# Reading a strand-and-loop surface: a minibinder against ribosomal protein uL24

The surface covered here is a mixed one. Strands supply a greasy centre of valine and isoleucine, and the loops around it bring arginines, lysines and a proline, with a few acidic residues nearby. The target is the large ribosomal subunit protein uL24 from Planctomycetota, part of a family that binds ribosomal RNA. The binder is a 94-residue helical minibinder.

Structures and outcomes alike are computed here, not measured, and only experiments could confirm them.

Target sequence: MANRGKLHVRRGDIVEVVAGSSRGLRGRVLRAMPAKGKVVVEGLNMVWKHVRRGPQRIQGGRIQVEAPIDASNVMLVCPNRDCERHDRPVRTRTVVREDGRKLRTCAKCGAELPRAE

Starting binder sequence: DFEKIERLAEGPITPESLMEILVIIVRHLNFTPEELERLRKVFKKLIAQGNKPLVEWLLEQIKEFVEEALEDEEEQREQFIGLLDEVIEILKRQ

A model of the two together, with the target as the first chain:
């Protein structure tokens, strides 16, 4: 059985950080790291990385990249206007349809959460 | 952003353009097999323009970032490193 990734979020999802120094900020998931239990979110948790000096006057220096954030610290945002948690971070629940497809739903209201493309 | 990498590769190879390509690649690293094939074409265009030392520097920087960032994502890492090693070998033959 292939490892489908065990994280509640995927590349392309819009998430909100619910703990830590980036709490309250939102961004798009650039990549998921299931083995480490982490995610990289665009624009969040920026750190400097060193780039070595190169030939022909490439001076190198520092670039900013997004550092991984603990996946337990991010949540999807519920889009359902009728939900108590509308436009707020929510836990997800996996529901298996009769045809075997798995859907991510809002744990509070049951609405299907959007799939990232 | 991928389209930006392709546009930069069509222009002159400069330290600035290669640094910009590097930044875009290392921030994303989440390339599909189709996107990796597009990257292969980009790298071949860079090699064809010459300036072997600059292109070699770029490829080695990308390789280092891939090995670190995808340490636990074996399938993705192996696919990306395989592409990079192939392109580096092509570069060294020129």
């Amino acid at each position: 059985m292939a490892n489908r990734g065990k994280l509640h979020v995927r590349r392309g999802d819009i998430v909100e950080v619910v703990a830590g120094s980036s709490r309250g900020l939102r961004g798009r998931v650039l990549r998921a790291m299931p083995a480490k239990g982490k995610v990289v979110v665009e624009g969040l948790n920026m750190v400097w990385k060193h780039v070595r000096r190169g030939p022909q006057r490439i001076q190198g220096g520092r670039i900013q990249v997004e550092a991984p954030i603990d996946a337990s610290n991010v949540m999807l945002v519920c889009p359902n206007r009728d939900c108590e948690r509308h436009d707020r971070p929510v836990r997800t629940r996996t529901v298996v349809r009769e045809d075997g497809r798995k859907l991510r739903t809002c744990a509070k209201c049951g609405a299907e959460l959007p799939r990232a493309e | 952003d991928f389209e930006k990498i392709e546009r930069l590769a069509e222009g002159p190879i400069t330290p600035e353009s290669l640094m910009e390509i590097l930044v875009i690649i290392v921030r994303h690293l989440n390339f599909t097999p189709e996107e990796l094939e597009r990257l292969r074409k980009v790298f071949k265009k860079l090699i064809a323009q010459g300036n072997k030392p600059l292109v070699e520097w770029l490829l080695e920087q990308i390789k280092e970032f891939v090995e670190e960032a995808l340490e636990d994502e074996e399938e993705q890492r192996e696919q990306f490193i395989g592409l990079l090693d192939e392109v580096i070998e092509i570069l060294k033959r020129q």

In the starting model, the binder's helix 2 lays Met19, Leu22 and Val23 over the target's Val51 and Ile63, while its Arg27 pairs with the target's Glu66. Helix 4 brings Trp57 and Leu54 to the loop around the target's Pro55 and Ile58. Binder acids face target bases: Glu35 with Arg11, Glu64 with Arg52, and Glu68 with Lys49. Each step below edits the best design so far, called the parent.

## Step 1: p.Asn30Leu

Asn30 sits in the loop after helix 2. Its side chain lies against the target's Arg31, and its backbone hydrogen-bonds to Arg11. The edit swaps a polar side chain for a greasy one of similar size.

The change is predicted to be tolerated, with no real difference from the parent, which stays as it was. Leu30 keeps both contacts. The hydrogen bond comes from the backbone, which probably explains why it survives the loss of the amide side chain.

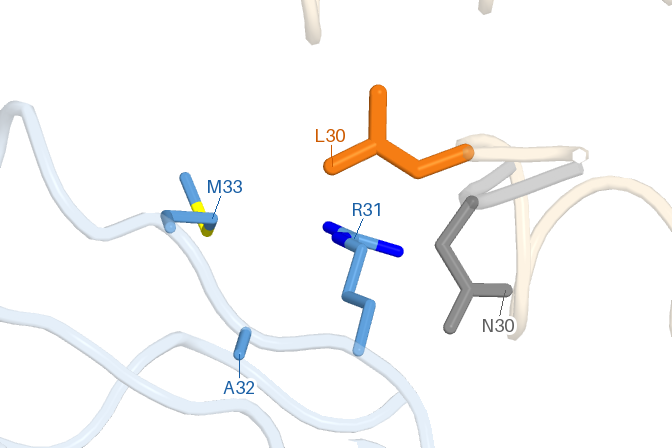
Close-up of p.Asn30Leu, with the old binder laid onto the new pose: old side chain gray, new one orange, and target residues Arg31, Ala32 and Met33 blue. In every panel, a dashed line is a polar contact in that particular model; only those that persist from model to model count as bonds in the text.

## Step 2: p.Leu22Pro, p.Pro53Tyr and p.Phe65Tyr

Three edits arrive together. Leu22, in helix 2, covers the target's Val51. Pro53, in helix 4, rests on Pro55, and Phe65, further along that helix, lies over Lys49.

This combination is predicted to be severely damaging, and the parent is kept. The model finds no reliable placement for any of the three new residues, so their contacts cannot be read. Proline tends to disrupt the middle of a helix, so p.Leu22Pro is a plausible contributor, but the trial cannot separate it from the other two.

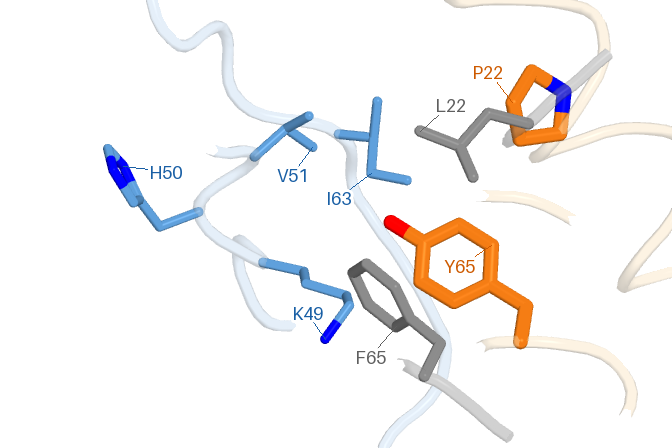
Close-up of p.Leu22Pro and p.Phe65Tyr with target residues Lys49, His50, Val51 and Ile63.

## Step 3: p.Val26Ser, p.Trp57Phe and p.Leu70Ala

Val26, in helix 2, sits loosely near the target's Arg31, Ile63 and Val65. Trp57, in helix 4, spreads over Val51, Gly54, Pro55 and Ile58, and its side chain hydrogen-bonds to the backbone of Arg52. Leu70, late in helix 4, only brushes Arg31.

Together the edits are predicted to be damaging, by a plain margin, and the parent stands. Phe57 still covers Pro55 and Ile58 but loses Val51 and the hydrogen bond. Ser26 remains loosely placed, and Ala70 reaches nothing. Phenylalanine has no polar group to replace the one in tryptophan's ring, which may be part of the cost.

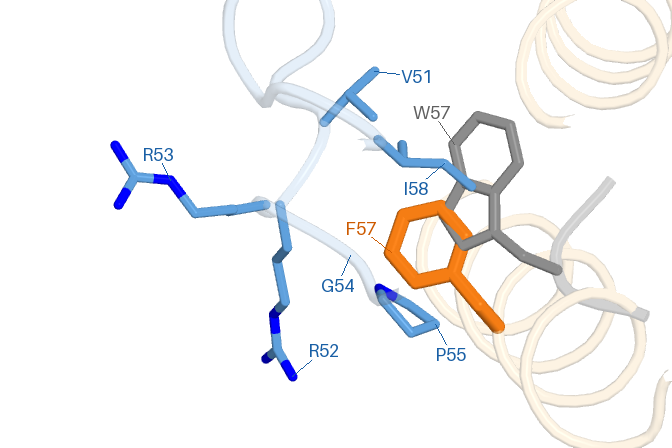
Close-up of p.Trp57Phe with target residues Val51, Arg52, Arg53, Gly54, Pro55 and Ile58.

## Step 4: p.Leu29Ile, p.Pro53Asn and p.Glu73Ala

Leu29, in the loop after helix 2, lies on the target's Arg31. Pro53 rests on Pro55. Glu73, in the loop after helix 4, has only loose contact with the stretch from Ala32 to Ala35.

The trio is predicted to be tolerated, level with the parent, which is not replaced. Ile29 still covers Arg31 and Asn53 still meets Pro55, while Ala73 loses its steady contact. Since Glu73 holds little in this parent, trimming it probably gives little away.

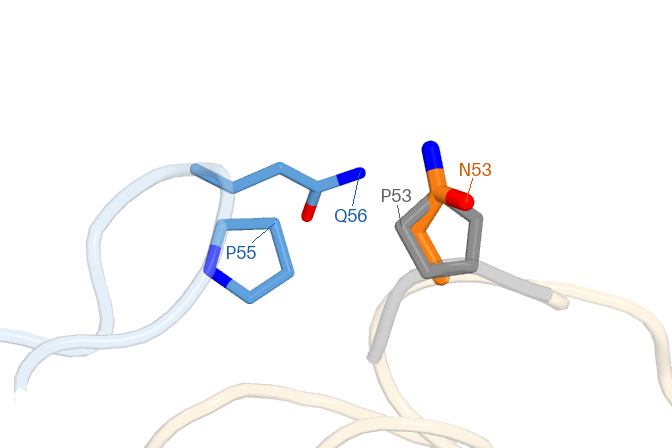
Close-up of p.Pro53Asn with target residues Pro55 and Gln56.

## Step 5: p.Pro53Ile

Here position 53, at the start of helix 4, is edited alone. Proline touches the target's Pro55, and isoleucine offers a larger greasy surface.

The model expects this edit to be neutral, and the parent carries on. Ile53 covers Pro55 and adds Gln56, but Leu54 lets go of Pro55 and Trp57 loses its hydrogen bond to the backbone of Arg52. These gains and losses may roughly cancel.

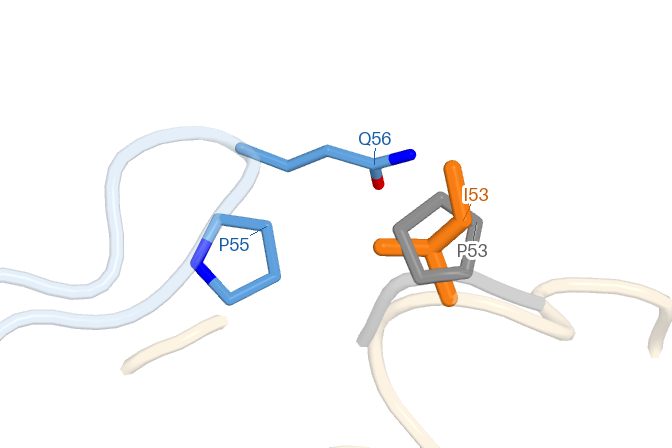
Close-up of p.Pro53Ile with target residues Pro55 and Gln56.

## Step 6: p.His28Met, p.Asn30Leu and p.Ala69Gly

His28, at the end of helix 2, sits loosely by the target's Leu30 and Arg31. Asn30 has the contacts described in step 1. Ala69, in helix 4, lies loosely near Arg31 and Met33.

The set is predicted to be advantageous, by a plain margin, and all three edits pass into the new parent. Met28 stays loosely placed but now also nears Arg11. Leu30 holds Arg31 and the backbone bond to Arg11, and Gly69 is left near Met33 only. The binder's Arg27 also gains a salt bridge to Glu42. Because p.Asn30Leu alone made no difference, the gain probably needs one or both partners, though the contacts don't show which.

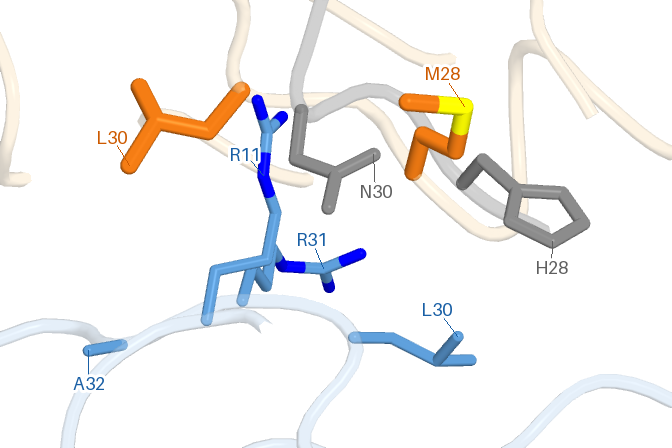
Close-up of p.His28Met and p.Asn30Leu with target residues Arg11, Leu30, Arg31 and Ala32.

## Step 7: p.Val26Glu, p.Leu29Tyr and p.Glu64Gln

Val26 has loose contact with the target's Arg31 and Val65, Leu29 lies on Arg31, and Glu64, in helix 4, forms a salt bridge with Arg52.

The modelled effect is severely damaging, so the parent is unchanged. Glu26 does find a salt bridge with Lys49, and Gln64 keeps a hydrogen bond to Arg52. Tyr29, however, leaves Arg31 for Met33, and Leu30 loses its backbone bond to Arg11. Gln64 is uncharged, so its hold on Arg52 is probably weaker, but no single edit can be blamed.

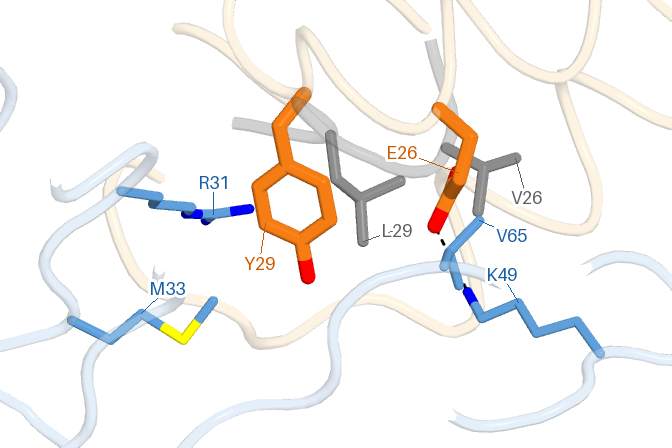
Close-up of p.Val26Glu and p.Leu29Tyr with target residues Arg31, Met33, Lys49 and Val65.

## Step 8: p.Glu67Lys

Glu67 is in helix 4 but has no steady contact with the target. The edit reverses its charge.

It is predicted to be tolerated, leaving the parent in place. Lys67 makes no steady contact either, so the flip probably has little at the interface to disturb.

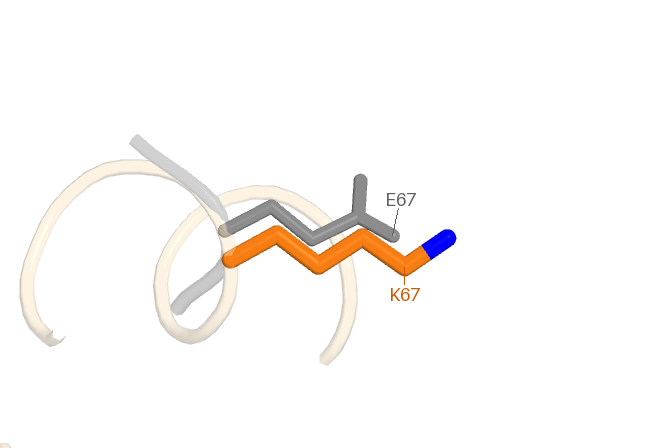
Close-up of p.Glu67Lys, with no target residue close enough to be drawn.

## Step 9: p.Glu34Lys

Glu34, in helix 3, is the neighbour of Glu35, which pairs with the target's Arg11. Glu34 itself touches nothing steadily, and this edit also turns a negative charge positive.

Again the prediction is neutral, and the parent remains. Lys34 finds no target contact, and the salt bridge made by Glu35 persists, which suggests that the charge at position 34 matters little.

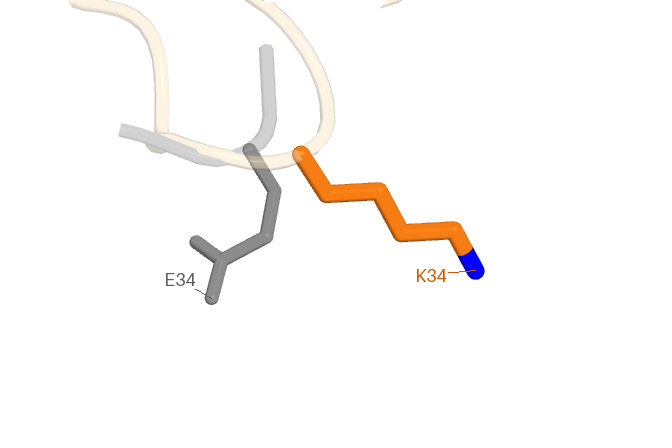
Close-up of p.Glu34Lys, with no target residue close enough to be drawn.

## Step 10: p.Gln76Pro

Gln76 is in helix 5, just past the loop holding Asp72 and Glu73. It has no steady contact with the target.

The edit is predicted to be advantageous, again by a plain margin, and becomes part of the parent. Pro76 touches nothing itself. Nearby, though, Glu73 now lies against the target's Met33 and Ala35, and its side chain hydrogen-bonds to the backbone of Ala35, while Asp72 gives up Lys36. Proline is stiffer than glutamine, so it may favour a loop shape that suits Glu73, but the contacts alone cannot prove it.

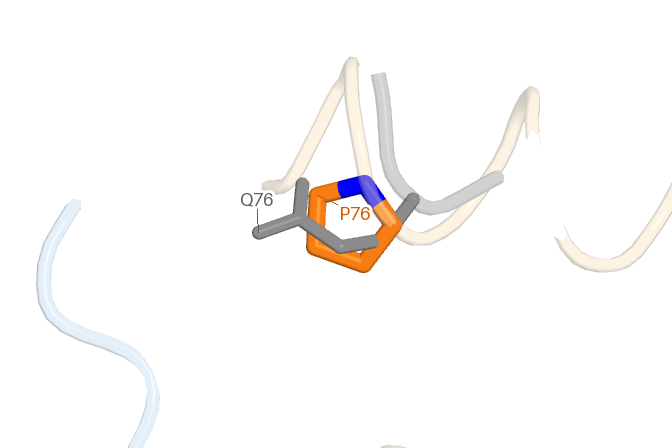
Close-up of p.Gln76Pro, with no target residue close enough to be drawn.

## Step 11: p.Leu29Phe, p.Trp57Tyr and p.Phe65Ile

Leu29 covers the target's Arg31. Trp57 has its broad contact and its hydrogen bond to the backbone of Arg52. Phe65 lies over Lys49 and Val51.

The three together are predicted to be severely damaging, and the parent holds. Phe29 stays on Arg31, and Tyr57 keeps the hydrogen bond but loses Val51. Ile65 is only loosely near His50 and Val51. Smaller side chains at 57 and 65 probably cover less of the greasy centre, though their separate costs are unknown.

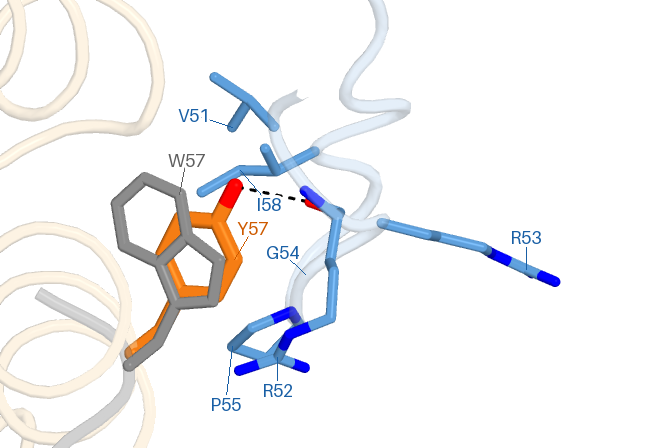
Close-up of p.Trp57Tyr with target residues Val51, Arg52, Arg53, Gly54, Pro55 and Ile58.

## Step 12: p.Glu35Asp, p.Phe65His and p.Asp72Trp

Glu35, in helix 3, forms a salt bridge with the target's Arg11. Phe65 covers Lys49 and Val51, and Asp72, in the loop after helix 4, lies on Ala35.

This set is also expected to be severely damaging, and none of it is kept. Asp35 loses the salt bridge. His65 holds Lys49 and adds a hydrogen bond to the backbone of His50, but gives up Val51, while Trp72 has only loose contacts. Aspartate carries the same charge as glutamate on a shorter side chain, which may be why Arg11 is lost.

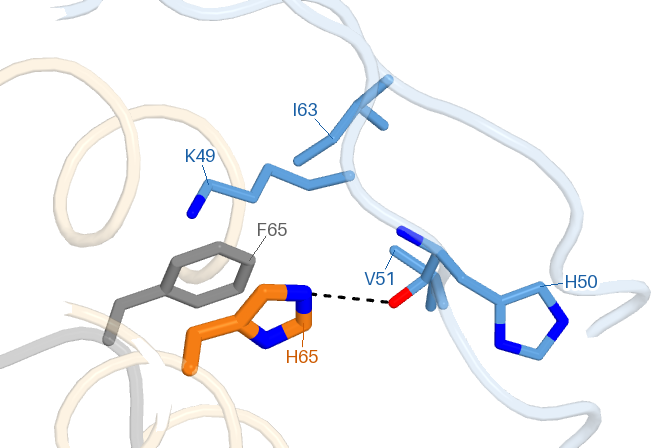
Close-up of p.Phe65His with target residues Lys49, His50, Val51 and Ile63.

## Step 13: p.Arg27Lys, p.Glu35Gln and p.Glu64Trp

Arg27, in helix 2, has salt bridges to the target's Glu42 and Glu66, covers Val65, and hydrogen-bonds through its backbone to Arg31. Glu35 pairs with Arg11, and Glu64 with Arg52.

The prediction is severely damaging, and the parent survives. Lys27 keeps everything except Glu42. Gln35 has a hydrogen bond in place of its salt bridge, and Trp64 merely nears His50. The common thread is weaker charge pairing, a likely but unseparated cause.

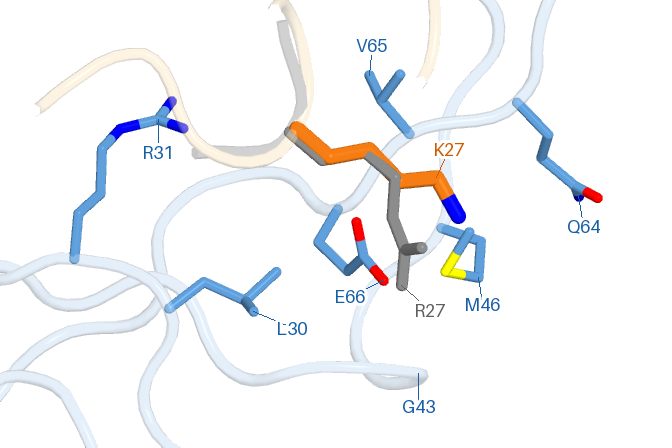
Close-up of p.Arg27Lys with target residues Leu30, Arg31, Val65 and Glu66.

## Step 14: p.Leu54Lys

Leu54, in helix 4, covers the target's Pro55, Gln56 and Ile58. The edit puts a charge at the end of a long chain.

It is predicted to be tolerated, and the parent is retained. Lys54 still covers Gln56 and Ile58, losing only Pro55. The carbon chain of lysine can probably stand in for much of leucine's greasy surface.

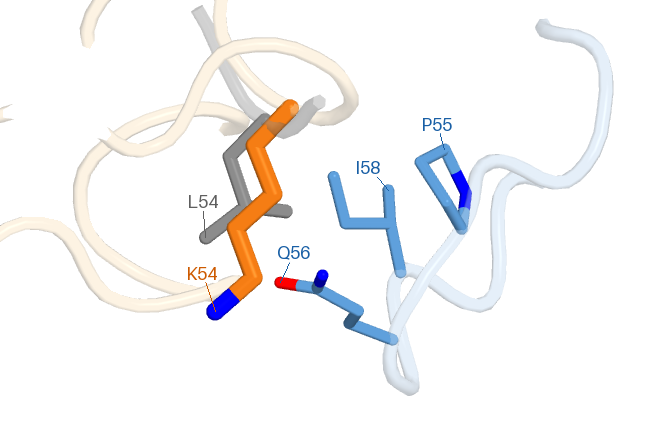
Close-up of p.Leu54Lys with target residues Pro55, Gln56 and Ile58.

## Step 15: p.Glu73Lys

Since step 10, Glu73 has lain against the target's Met33 and Ala35, with side-chain hydrogen bonds to the backbone of Ala35 and Lys36. This edit reverses its charge.

On its own, it is predicted to be severely damaging, and the parent stays. Lys73 has no steady contact. Glu71 takes over part of the role, but Val26 loses its backbone bond to Arg31. Lysine evidently does not replace glutamate's contacts in the model, and its positive charge near Lys36 may not help.

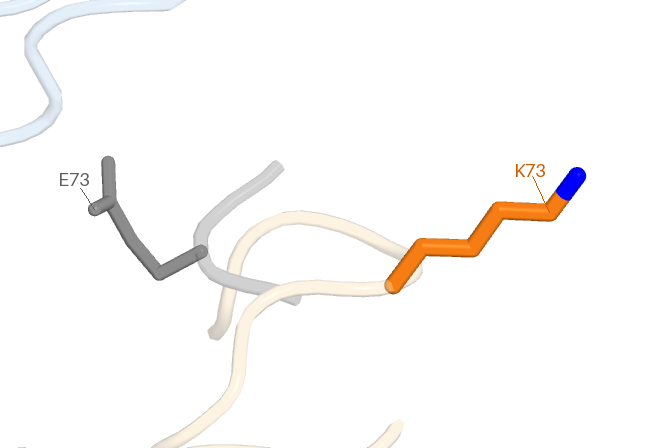
Close-up of p.Glu73Lys, with the old binder laid onto the new pose and no target residue close enough to be drawn.

## Step 16: p.Leu54Tyr

Position 54 is edited again, this time from leucine to a larger aromatic residue. Leu54 has the same three neighbours as in step 14.

The model rates this edit as neutral, so the parent does not change. Tyr54 keeps Pro55 and Ile58 but leaves Gln56, and nearby Asn51 loses its hydrogen bond to that same glutamine. The ring probably supplies enough greasy surface to make up for leucine.

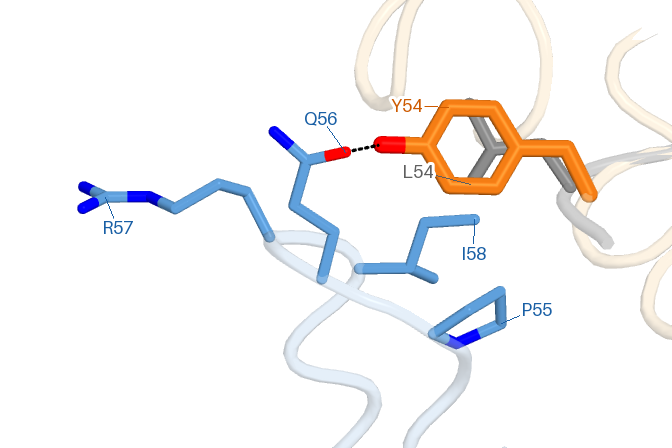
Close-up of p.Leu54Tyr with target residues Pro55, Gln56, Arg57 and Ile58.

## Step 17: p.Val23Trp, p.Asp72Tyr and p.Glu73Tyr

Val23, in helix 2, covers the target's Ile63. Asp72 lies on Ala35, and Glu73 has the contacts given in step 15.

Together these are predicted to be severely damaging, and the parent is kept. The new residues are not short of contacts: Trp23 adds a hydrogen bond to the backbone of Gln64, Tyr72 covers Ala35 and Lys36, and Tyr73 bonds to the backbone of Ala32 and Met33. Yet Val26 and Arg27 lose their backbone bonds to Arg31, and Glu68 loses Lys49. Three bulky rings may shift the binder, though which one matters is unclear.

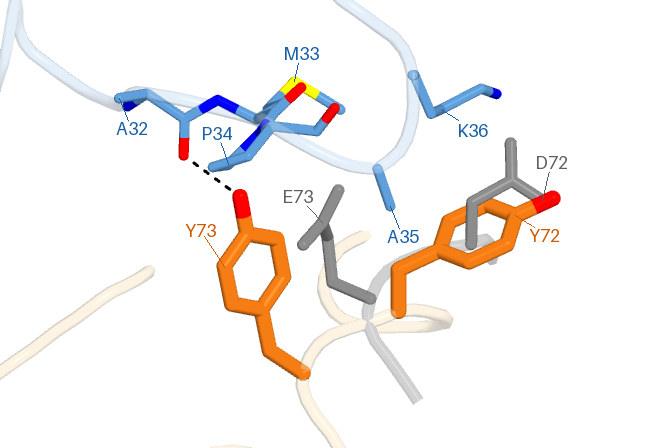
Close-up of p.Asp72Tyr and p.Glu73Tyr with target residues Ala32, Met33, Pro34, Ala35 and Lys36.

## Step 18: p.Glu73Asp

This edit keeps the negative charge at position 73 but shortens the side chain. Glu73 still holds Met33, Ala35 and the backbone of Ala35 and Lys36.

Even so, it is predicted to be severely damaging, and the parent is unchanged. Asp73 makes no steady contact, and the backbone bonds from Val26 and Arg27 to Arg31 disappear. Charge alone seems not to be enough, and the shorter side chain probably cannot make the same contacts.

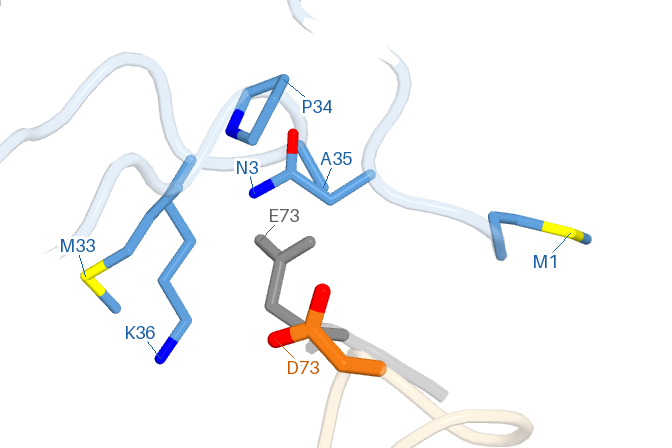
Close-up of p.Glu73Asp with target residues Met33, Pro34, Ala35 and Lys36.

## The final design

The best design is the parent from step 10, carrying p.His28Met, p.Asn30Leu, p.Ala69Gly and p.Gln76Pro. It is predicted to be far better than the starting binder.

Final binder sequence: DFEKIERLAEGPITPESLMEILVIIVRMLLFTPEELERLRKVFKKLIAQGNKPLVEWLLEQIKEFVEEGLEDEEEPREQFIGLLDEVIEILKRQ

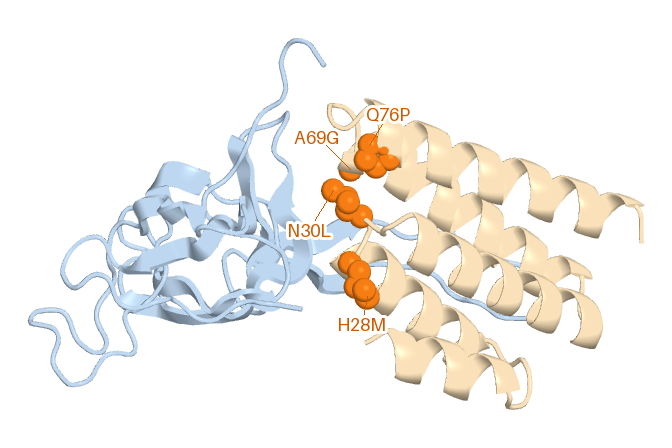
The whole final complex, target pale blue and binder pale orange, with the side chains that differ from the start as orange spheres.

## What this target wants from a binder

The predictions favor a greasy core ringed by matched charges. Met19, Leu22 and Val23 on helix 2, with Trp57 and Phe65 on helix 4, cover the target's Val51, Ile58 and Ile63. Large aromatic side chains look best at 57 and 65, since every replacement tried there came in a losing set, though never alone. Positions 53 and 54 are more forgiving: isoleucine at 53, and lysine or tyrosine at 54, are each tolerated singly.

Around that core, the target's bases call for acids of the right length. Glu35 facing Arg11 and Glu64 facing Arg52 are worth keeping, as is Arg27 facing Glu42 and Glu66, although the evidence again comes from combined edits. In the loop after helix 2, Leu29 can probably become isoleucine, while aromatic residues there appeared only in losing sets.

The clearest lesson is Glu73. Once p.Gln76Pro is in place, changing it to lysine or aspartate is severely damaging in the model, each time as a single edit. Before that, alanine was tolerated there alongside two other edits, so a position's importance can depend on the rest of the design. Residues that don't touch the target differ too: charge flips at 34 and 67 change little, while proline at 76 helps. What to avoid, then, is shortening or reversing the acid at 73, weakening several charge pairs at once, and putting proline within helix 2, where the one trial that did so fared badly.